Engineer: The target is the Streptomyces nitroimidazole reductase NimA, or possibly one domain of it: MYRNDGFRELARQECLRLLAEVPVGRIVHTRQALPAVLPVNFCLDDDSAVLLRTAADSELAHAVDGSVVAFEADQVDAAAHSGWSVVVTGSAMVITDAAEHERLVRTGPLSWVPSPSEVFIRIEPELVTGRELVGGRSLYGLHIPS

The starting design is a 77-residue minibinder: GSIRYDIGKALKDFFENSDDPEVKKYRDLFRRAFKKFLKIYEKHGDDFDNSEEGRRAFNDLLAILYAAIISRYSFSN

Modelled complex:
């Protein structure tokens, strides 16, 4: 039962759990001195790093390899005025090891955008921050319909 | 003069002097990126703003700023 209809800061482990619930986030990087935001499919690896899949030779892959990026994912219920937002900040690296690439083709994030070839980008979760907008909760929120 | 160097210093002042608890979380990450930024600035001197390394080092500082702002102001009015 929540006693507060406000914002809650999320601990790292809660943030990582929430990220696993959605398939799309946004990578944020700098392009020509301006913020660039690109929705991407992602998943978390076993070490909780963010794995992205994108077209090979994409401007994104060249721009972020070896650079610090931000990655944001969120989920919102507008009717309940509730939701969460998580930001992962850290170094991005393009996966160049052929064996790892083949494994990720089979087990990594799915591409929702067709590409003749693909690369994977791994973002190290050097800092994970999150906030929850907690809507009003009643006993109904704890009740599971039978 | 370097425009990027001047902006980098202003960003350092922002992260070092902020009392906001959320911004403080980014301080160690920014310090590490700023240390690299300074080394690259010293390496390139007058060529800093035109070098690829300089651009990437500056962009790393901006990425941390963007992350801090997104984290701090999500769901805010």
């Amino acid at each position: 039962m929540y006693r507060n209809d406000g914002f809650r800061e999320l601990a790292r482990q809660e943030c990582l759990r929430l990220l696993a619930e959605v398939p799309v986030g946004r990578i944020v990087h700098t392009r020509q001195a301006l913020p660039a935001v690109l929705p991407v499919n992602f998943c978390l690896d076993d070490d909780s790093a963010v794995l992205l899949r994108t077209a090979a030779d994409s401007e994104l892959a060249h721009a972020v390899d070896g650079s610090v990026v931000a990655f944001e994912a969120d989920q919102v219920d507008a009717a309940a005025h509730s939701g969460w937002s998580v930001v992962v900040t850290g170094s991005a690296m393009v996966i160049t090891d052929a064996a790892e690439h083949e494994r990720l083709v089979r087990t990594g994030p799915l591409s929702w955008v067709p590409s003749p070839s693909e690369v994977f980008i791994r973002i190290e979760p050097e800092l994970v921050t999150g906030r929850e907008l907690v809507g009003g909760r009643s006993l109904y929120g704890l009740h599971i319909p039978s | 003069g370097s425009i990027r160097y001047d902006i980098g210093k202003a960003l350092k002042d922002f992260f070092e002097n902020s009392d906001d608890p959320e911004v403080k979380k980014y301080r160690d990450l920014f310090r590490r990126a700023f240390k690299k930024f300074l080394k690259i600035y010293e390496k390139h001197g007058d060529d800093f703003d035109n070098s690829e390394e300089g651009r990437r080092a500056f962009n790393d500082l901006l990425a941390i700023l963007y992350a801090a702002i997104i984290s701090r102001y999500s769901f805010s009015n």

Where do they meet?

Analyst: Binder helices 2 and 3 lie across the target's strands, including Val28, Val68, Val87, Thr89 and Thr129, and the binder's Phe75 reaches over from a loop. The structures and outcomes are computed, not measured, with each effect drawn from a comparison of predicted interfaces. Each mutant is built on the incumbent, the best design so far, and judged against it.

Engineer: What does Ser71His/Ser74Tyr do to the binder?

Analyst: It is expected to be a much weaker binder. In helix 3, Ser71 touches target Val87 and hydrogen-bonds to Thr129, while the loop's Ser74 bonds to target Arg131 through its backbone. With both rings in place, the model finds no reliable pose, so the cause is unclear.

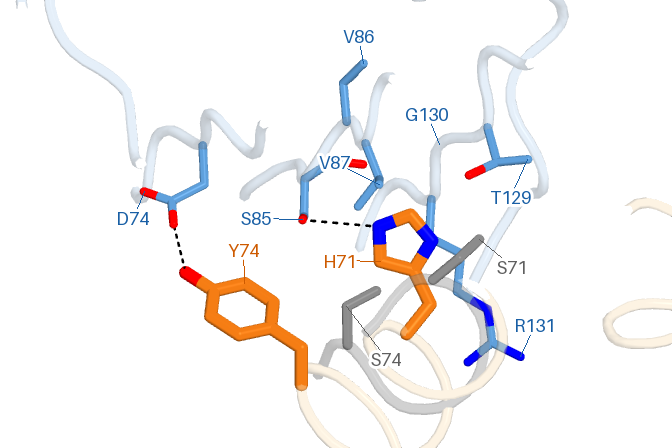
Ser71His/Ser74Tyr near target Val87, Thr129 and Arg131, with old side chains gray, new ones orange and target residues blue. Only one of the repeated predictions is pictured each time, with dashes for its possible hydrogen bonds; the text follows the consensus of the predictions, so the two can differ.

Engineer: And Leu29Thr/Arg56Tyr/Tyr66Met?

Analyst: The predicted effect is negative. Met66 keeps the tyrosine's packing on target Val28, Thr30 and Pro35, but the shorter Thr29 hardly reaches target Thr89. Tyr56 also gives up the arginine's hydrogen bonds to target His62, Asp65 and Ser67. Either loss could matter.

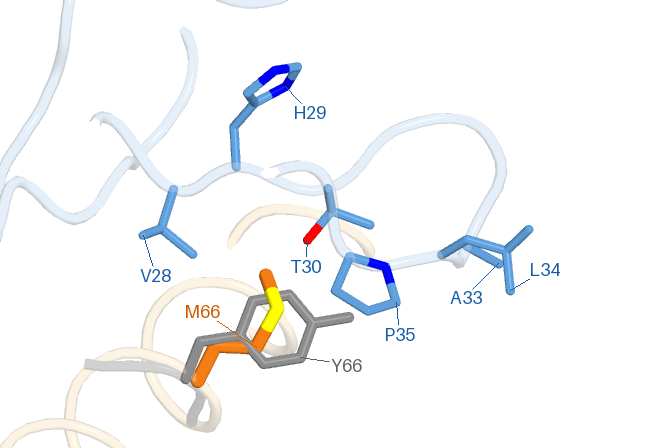
Tyr66Met beside target Val28, Thr30 and Pro35.

Engineer: What about Ala63Leu?

Analyst: It is predicted to destabilize the complex. Alanine touches only target Val68, and leucine adds Val28, His29, Val69 and Ala70. However, binder Tyr26 loses its packing and hydrogen bond with target Thr129, suggesting that the extra bulk shifts the binder.

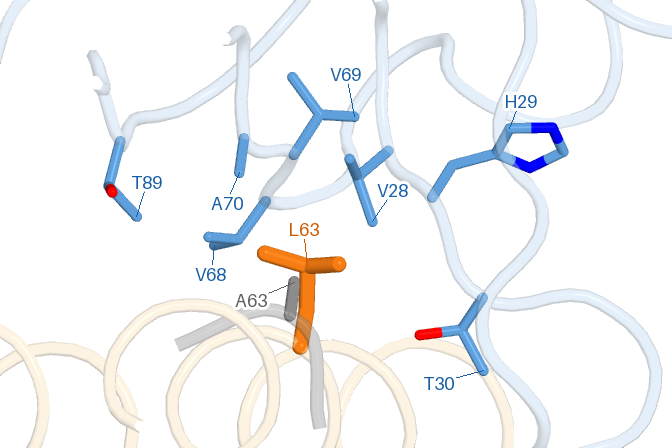
Ala63Leu among target Val28, His29 and Val68.

Engineer: And within Glu52Pro/Asn59Asp/Ala63Leu?

Analyst: That is a poorer predicted binder too. Position 52 makes no lasting contact either way, and Asp59 adds a backbone hydrogen bond to target Thr30. Leu63 spreads as before, and binder Tyr26 again loses packing on target Thr129.

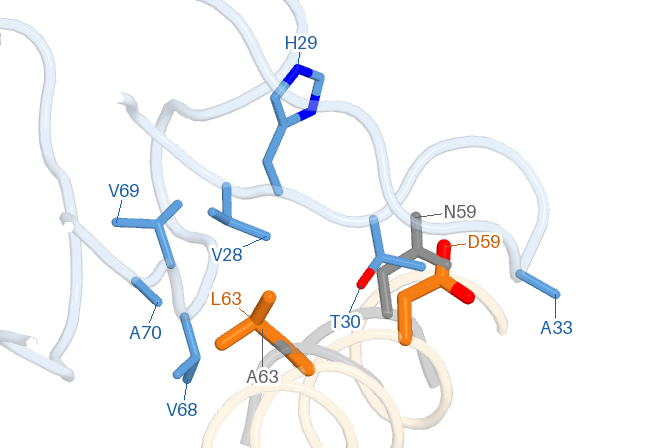
Ala63Leu and Asn59Asp near target Thr30 and Val68.

Engineer: How does Asp60Met/Leu62Gly fare?

Analyst: By the model, it is far less likely to bind. Asp60 hydrogen-bonds to the backbone of target Val68, which methionine's side chain cannot do. Glycine removes most of Leu62's packing on target Thr30 and may also loosen helix 3.

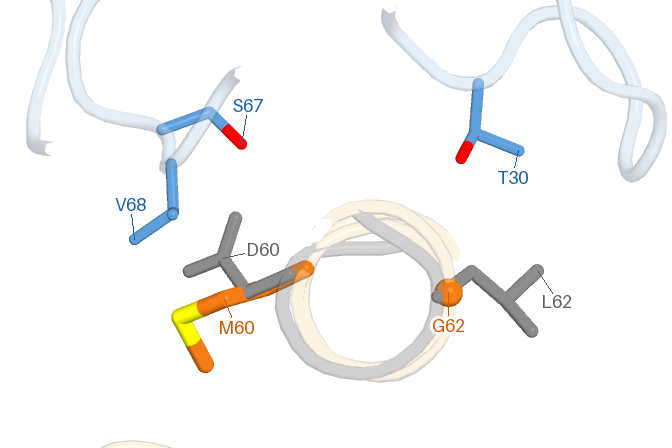
Asp60Met/Leu62Gly near target Thr30, Ser67 and Val68.

Engineer: Glu22Thr/Asp60Tyr?

Analyst: The predicted effect is strongly negative. Thr22 removes a like-charge pairing with target Glu9, but Tyr60 trades the Val68 backbone bond for one to target Ser91. Binder Tyr26 also slides from target Thr129 to Thr89, so the helices probably sit differently.

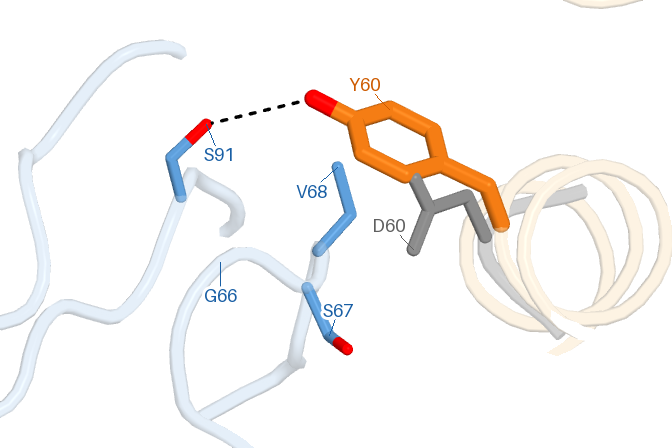
Asp60Tyr beside target Val68 and Ser91.

Engineer: What happens with Arg72Val?

Analyst: A weaker binder is expected. Valine keeps the backbone hydrogen bond to target Arg131 and removes the neighboring positive charge, so the contacts don't explain it. Valine's low helix propensity might contribute.

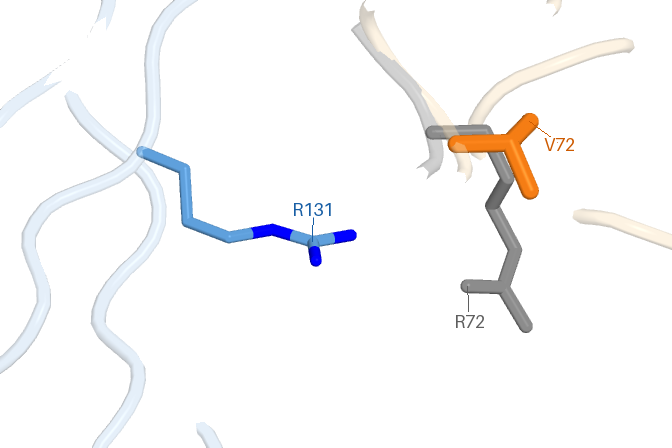
Arg72Val next to target Arg131.

Engineer: And Tyr26Val/Asp60Tyr?

Analyst: It is a far poorer predicted binder, with no dependable pose. It replaces both Tyr26, which rests on target Leu127 and Thr129, and Asp60, so each helix plausibly loses an anchor.

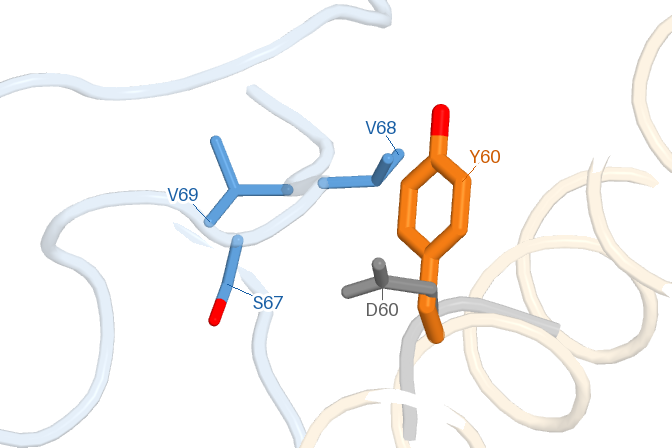
Asp60Tyr near target Ser67 and Val68, with the mutant laid onto the earlier design's pose.

Engineer: What of Asp60Glu/Ala63Met/Ser76Phe?

Analyst: The model predicts a destabilized complex. Glu60 preserves the bond to target Val68, and Phe76 gains packing on target Phe7 and Leu133. But Met63 reaches toward target Val28 and His29, and binder Tyr26 leaves target Thr129. That echoes Leu63, though the methionine's effect isn't isolated.

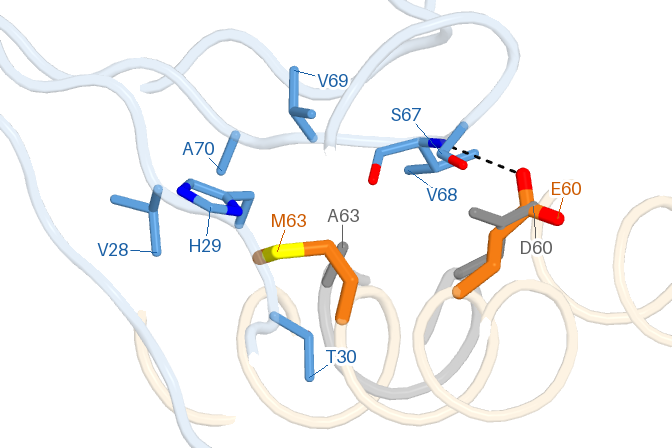
Ala63Met and Asp60Glu near target Val28, His29 and Val68.

Engineer: What does Ser71Leu do?

Analyst: It is expected to be a stronger binder and becomes the incumbent. Leucine exchanges serine's hydrogen bond for packing on target Thr129 and Gly130, and binder Glu22 gains a salt bridge to target Arg131. Nonpolar cover may suit this stretch of strand.

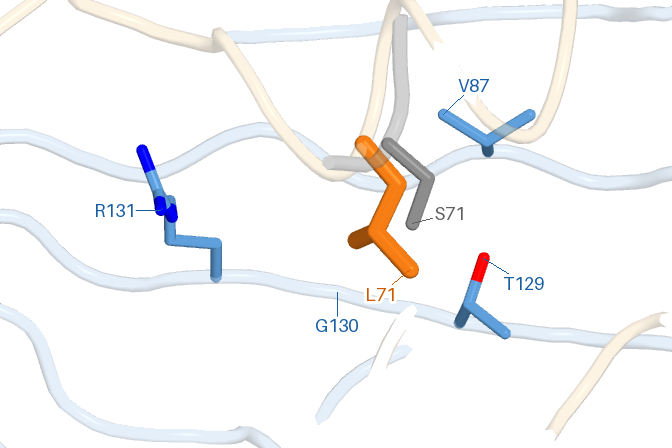
Ser71Leu against target Thr129 and Gly130.

Engineer: And Ala33Tyr/Asn59Glu/Arg72Lys?

Analyst: The predicted effect is positive, and all three carry forward. Where alanine made no stable contact, Tyr33 packs on target Val68 and Glu126 and hydrogen-bonds to the latter. Glu59 adds bonds to the backbone of the target's loop at Gln32 and Ala33, while Lys72 keeps the backbone bond to target Arg131. The new contacts probably help, but the credit can't be divided.

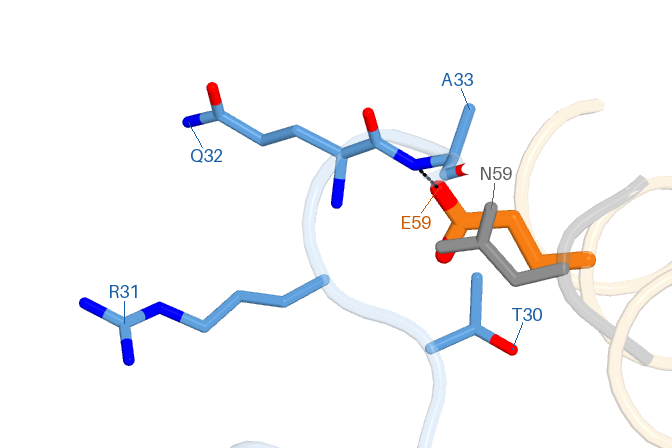
Asn59Glu beside target Thr30, Gln32 and Ala33.

Engineer: How about Arg56Lys/Glu59Asp/Leu71Ser?

Analyst: Predicted binding is essentially unchanged, so the incumbent stays. Lys56 still bonds to the backbone of target Asp65, Asp59 holds the same loop as glutamate, and Ser71 regains its bond to target Thr129. Either leucine matters less here or the other mutations compensate.

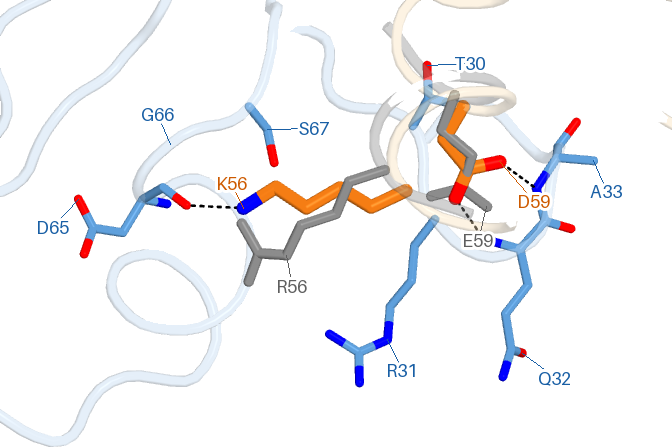
Glu59Asp and Arg56Lys near target Gln32, Ala33 and Asp65.

Engineer: Lys25Arg/Tyr26Ile/Arg32Gly?

Analyst: This mutant is much less likely to bind, by the model. Arg25 bonds to the backbone of target Gly130 but lacks lysine's salt bridge to Glu9. Ile26 keeps target Leu127 and loses Thr129, and Gly32 forfeits the salt bridge to target Glu126. Helix 2 thus sheds three polar links, a plausible cause.

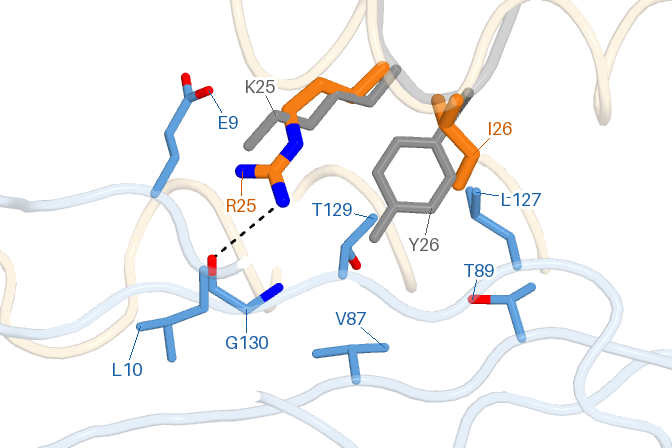
Lys25Arg and Tyr26Ile near target Glu9, Leu127 and Thr129.

Engineer: And Glu22Ala/Leu71Val?

Analyst: The predicted effect is about neutral, and neither is kept. Glu22 only grazes target Arg131 in the incumbent, so alanine loses little. Val71 packs on target Val87 and Thr129 rather than Thr129 and Gly130. Binder Tyr26 switches from target Thr129 to Thr89, so that shift isn't always costly.

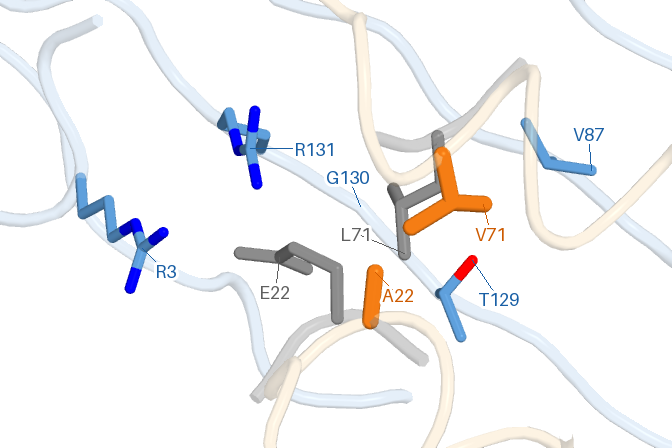
Leu71Val and Glu22Ala, with target Val87, Thr129 and Arg131.

Engineer: What comes of Tyr66Asp/Phe75Tyr?

Analyst: It is predicted to destabilize the complex severely. Asp66 loses the ring's packing on target Thr30 and Leu34 and its bond to the Ala33 backbone. Phe75 nestles among target Phe7, Val76, Gly83, Trp84, Ser85 and Leu133, whereas Tyr75 touches just Phe7 and Arg131. The pocket may not accept a hydroxyl, though either mutation could be responsible.

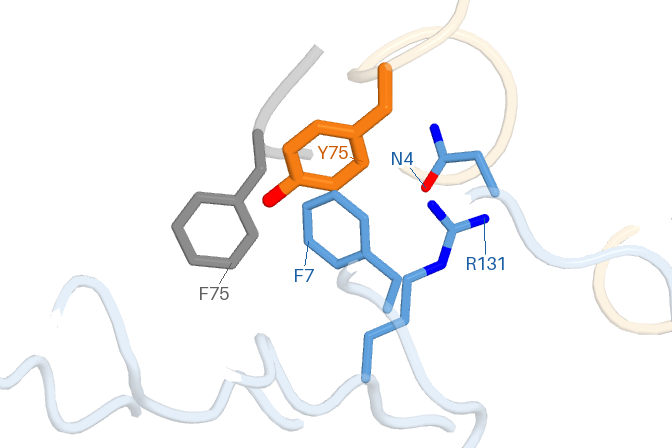
Phe75Tyr near target Phe7 and Arg131, with the old binder laid onto the new pose.

Engineer: And Ala63Val/Leu71Phe?

Analyst: This is a better predicted binder and takes over as incumbent. Val63 extends alanine's contact to target His29, Val69 and Ala70 without reaching Val28, and binder Tyr26 keeps its contacts. Phe71 retains target Thr129 and Gly130 and adds Glu9. Both may fill space more snugly, but neither is tested alone.

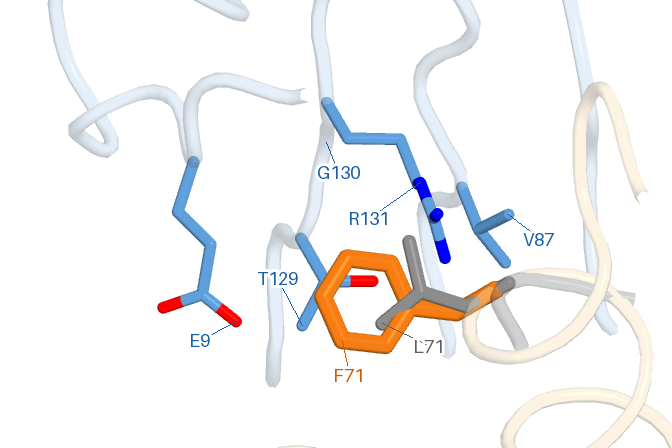
Leu71Phe against target Glu9, Thr129 and Gly130.

Engineer: What about Asp60Asn/Ala67Glu?

Analyst: A much weaker binder is expected. Asn60 keeps the bond to target Val68, though without the charge. Glu67 touches target Ala70 instead of alanine's partner, Thr89, and may bury a carboxylate where there is little room.

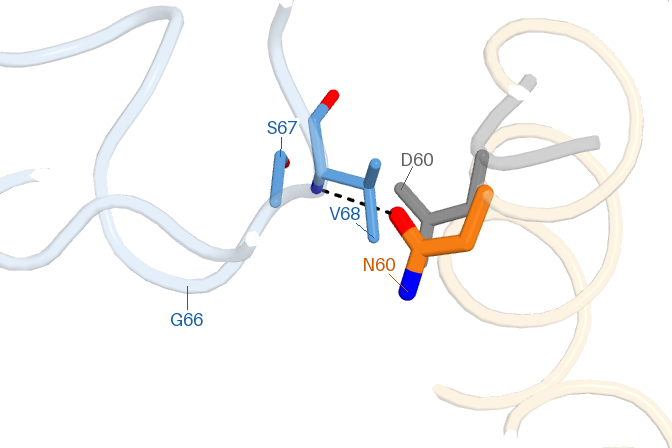
Asp60Asn beside target Ser67 and Val68.

Engineer: Which design is best overall?

Analyst: The one carrying Ala33Tyr/Asn59Glu/Ala63Val/Ser71Phe/Arg72Lys, a far better predicted binder than the start, with a confidently modelled interface: GSIRYDIGKALKDFFENSDDPEVKKYRDLFRRYFKKFLKIYEKHGDDFDNSEEGRRAFEDLLVILYAAIIFKYSFSN

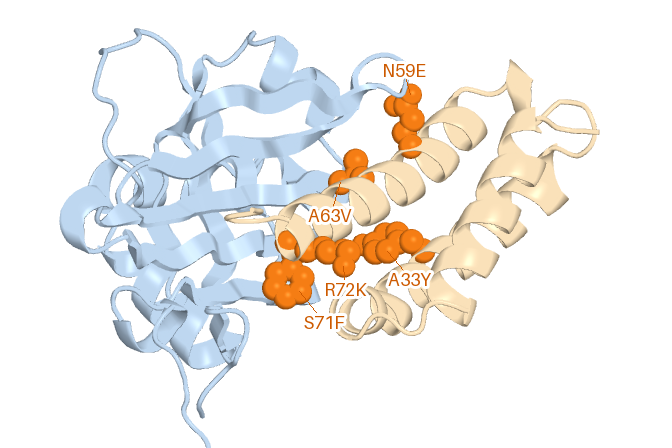
The final complex, with the target pale blue, the binder pale orange and side chains that differ from the start as orange spheres.

Engineer: So what does this target want from a binder?

Analyst: The predictions favor compact nonpolar residues in the middle of helix 3, with valine at 63 and alanine at 67, and more nonpolar bulk at 70 and 71. Around them, they favor aromatic residues: Tyr26 on target Leu127 and Thr129, Tyr33 at target Glu126, Tyr66 by target Pro35, and Phe75 in the pocket beside target Trp84.

They also favor acids at binder positions 59 and 60 to accept backbone hydrogen bonds, with Lys25 and Arg32 facing target Glu9 and Glu126. Every mutant that replaces Asp60 fares worse, although each carries other changes.

The clearest things to avoid are leucine at 63 and valine at 72. From combined mutations, the predictions also caution against methionine at 63, acids at 66 or 67, tyrosine at 75, and glycine in place of a helix residue that contacts the target.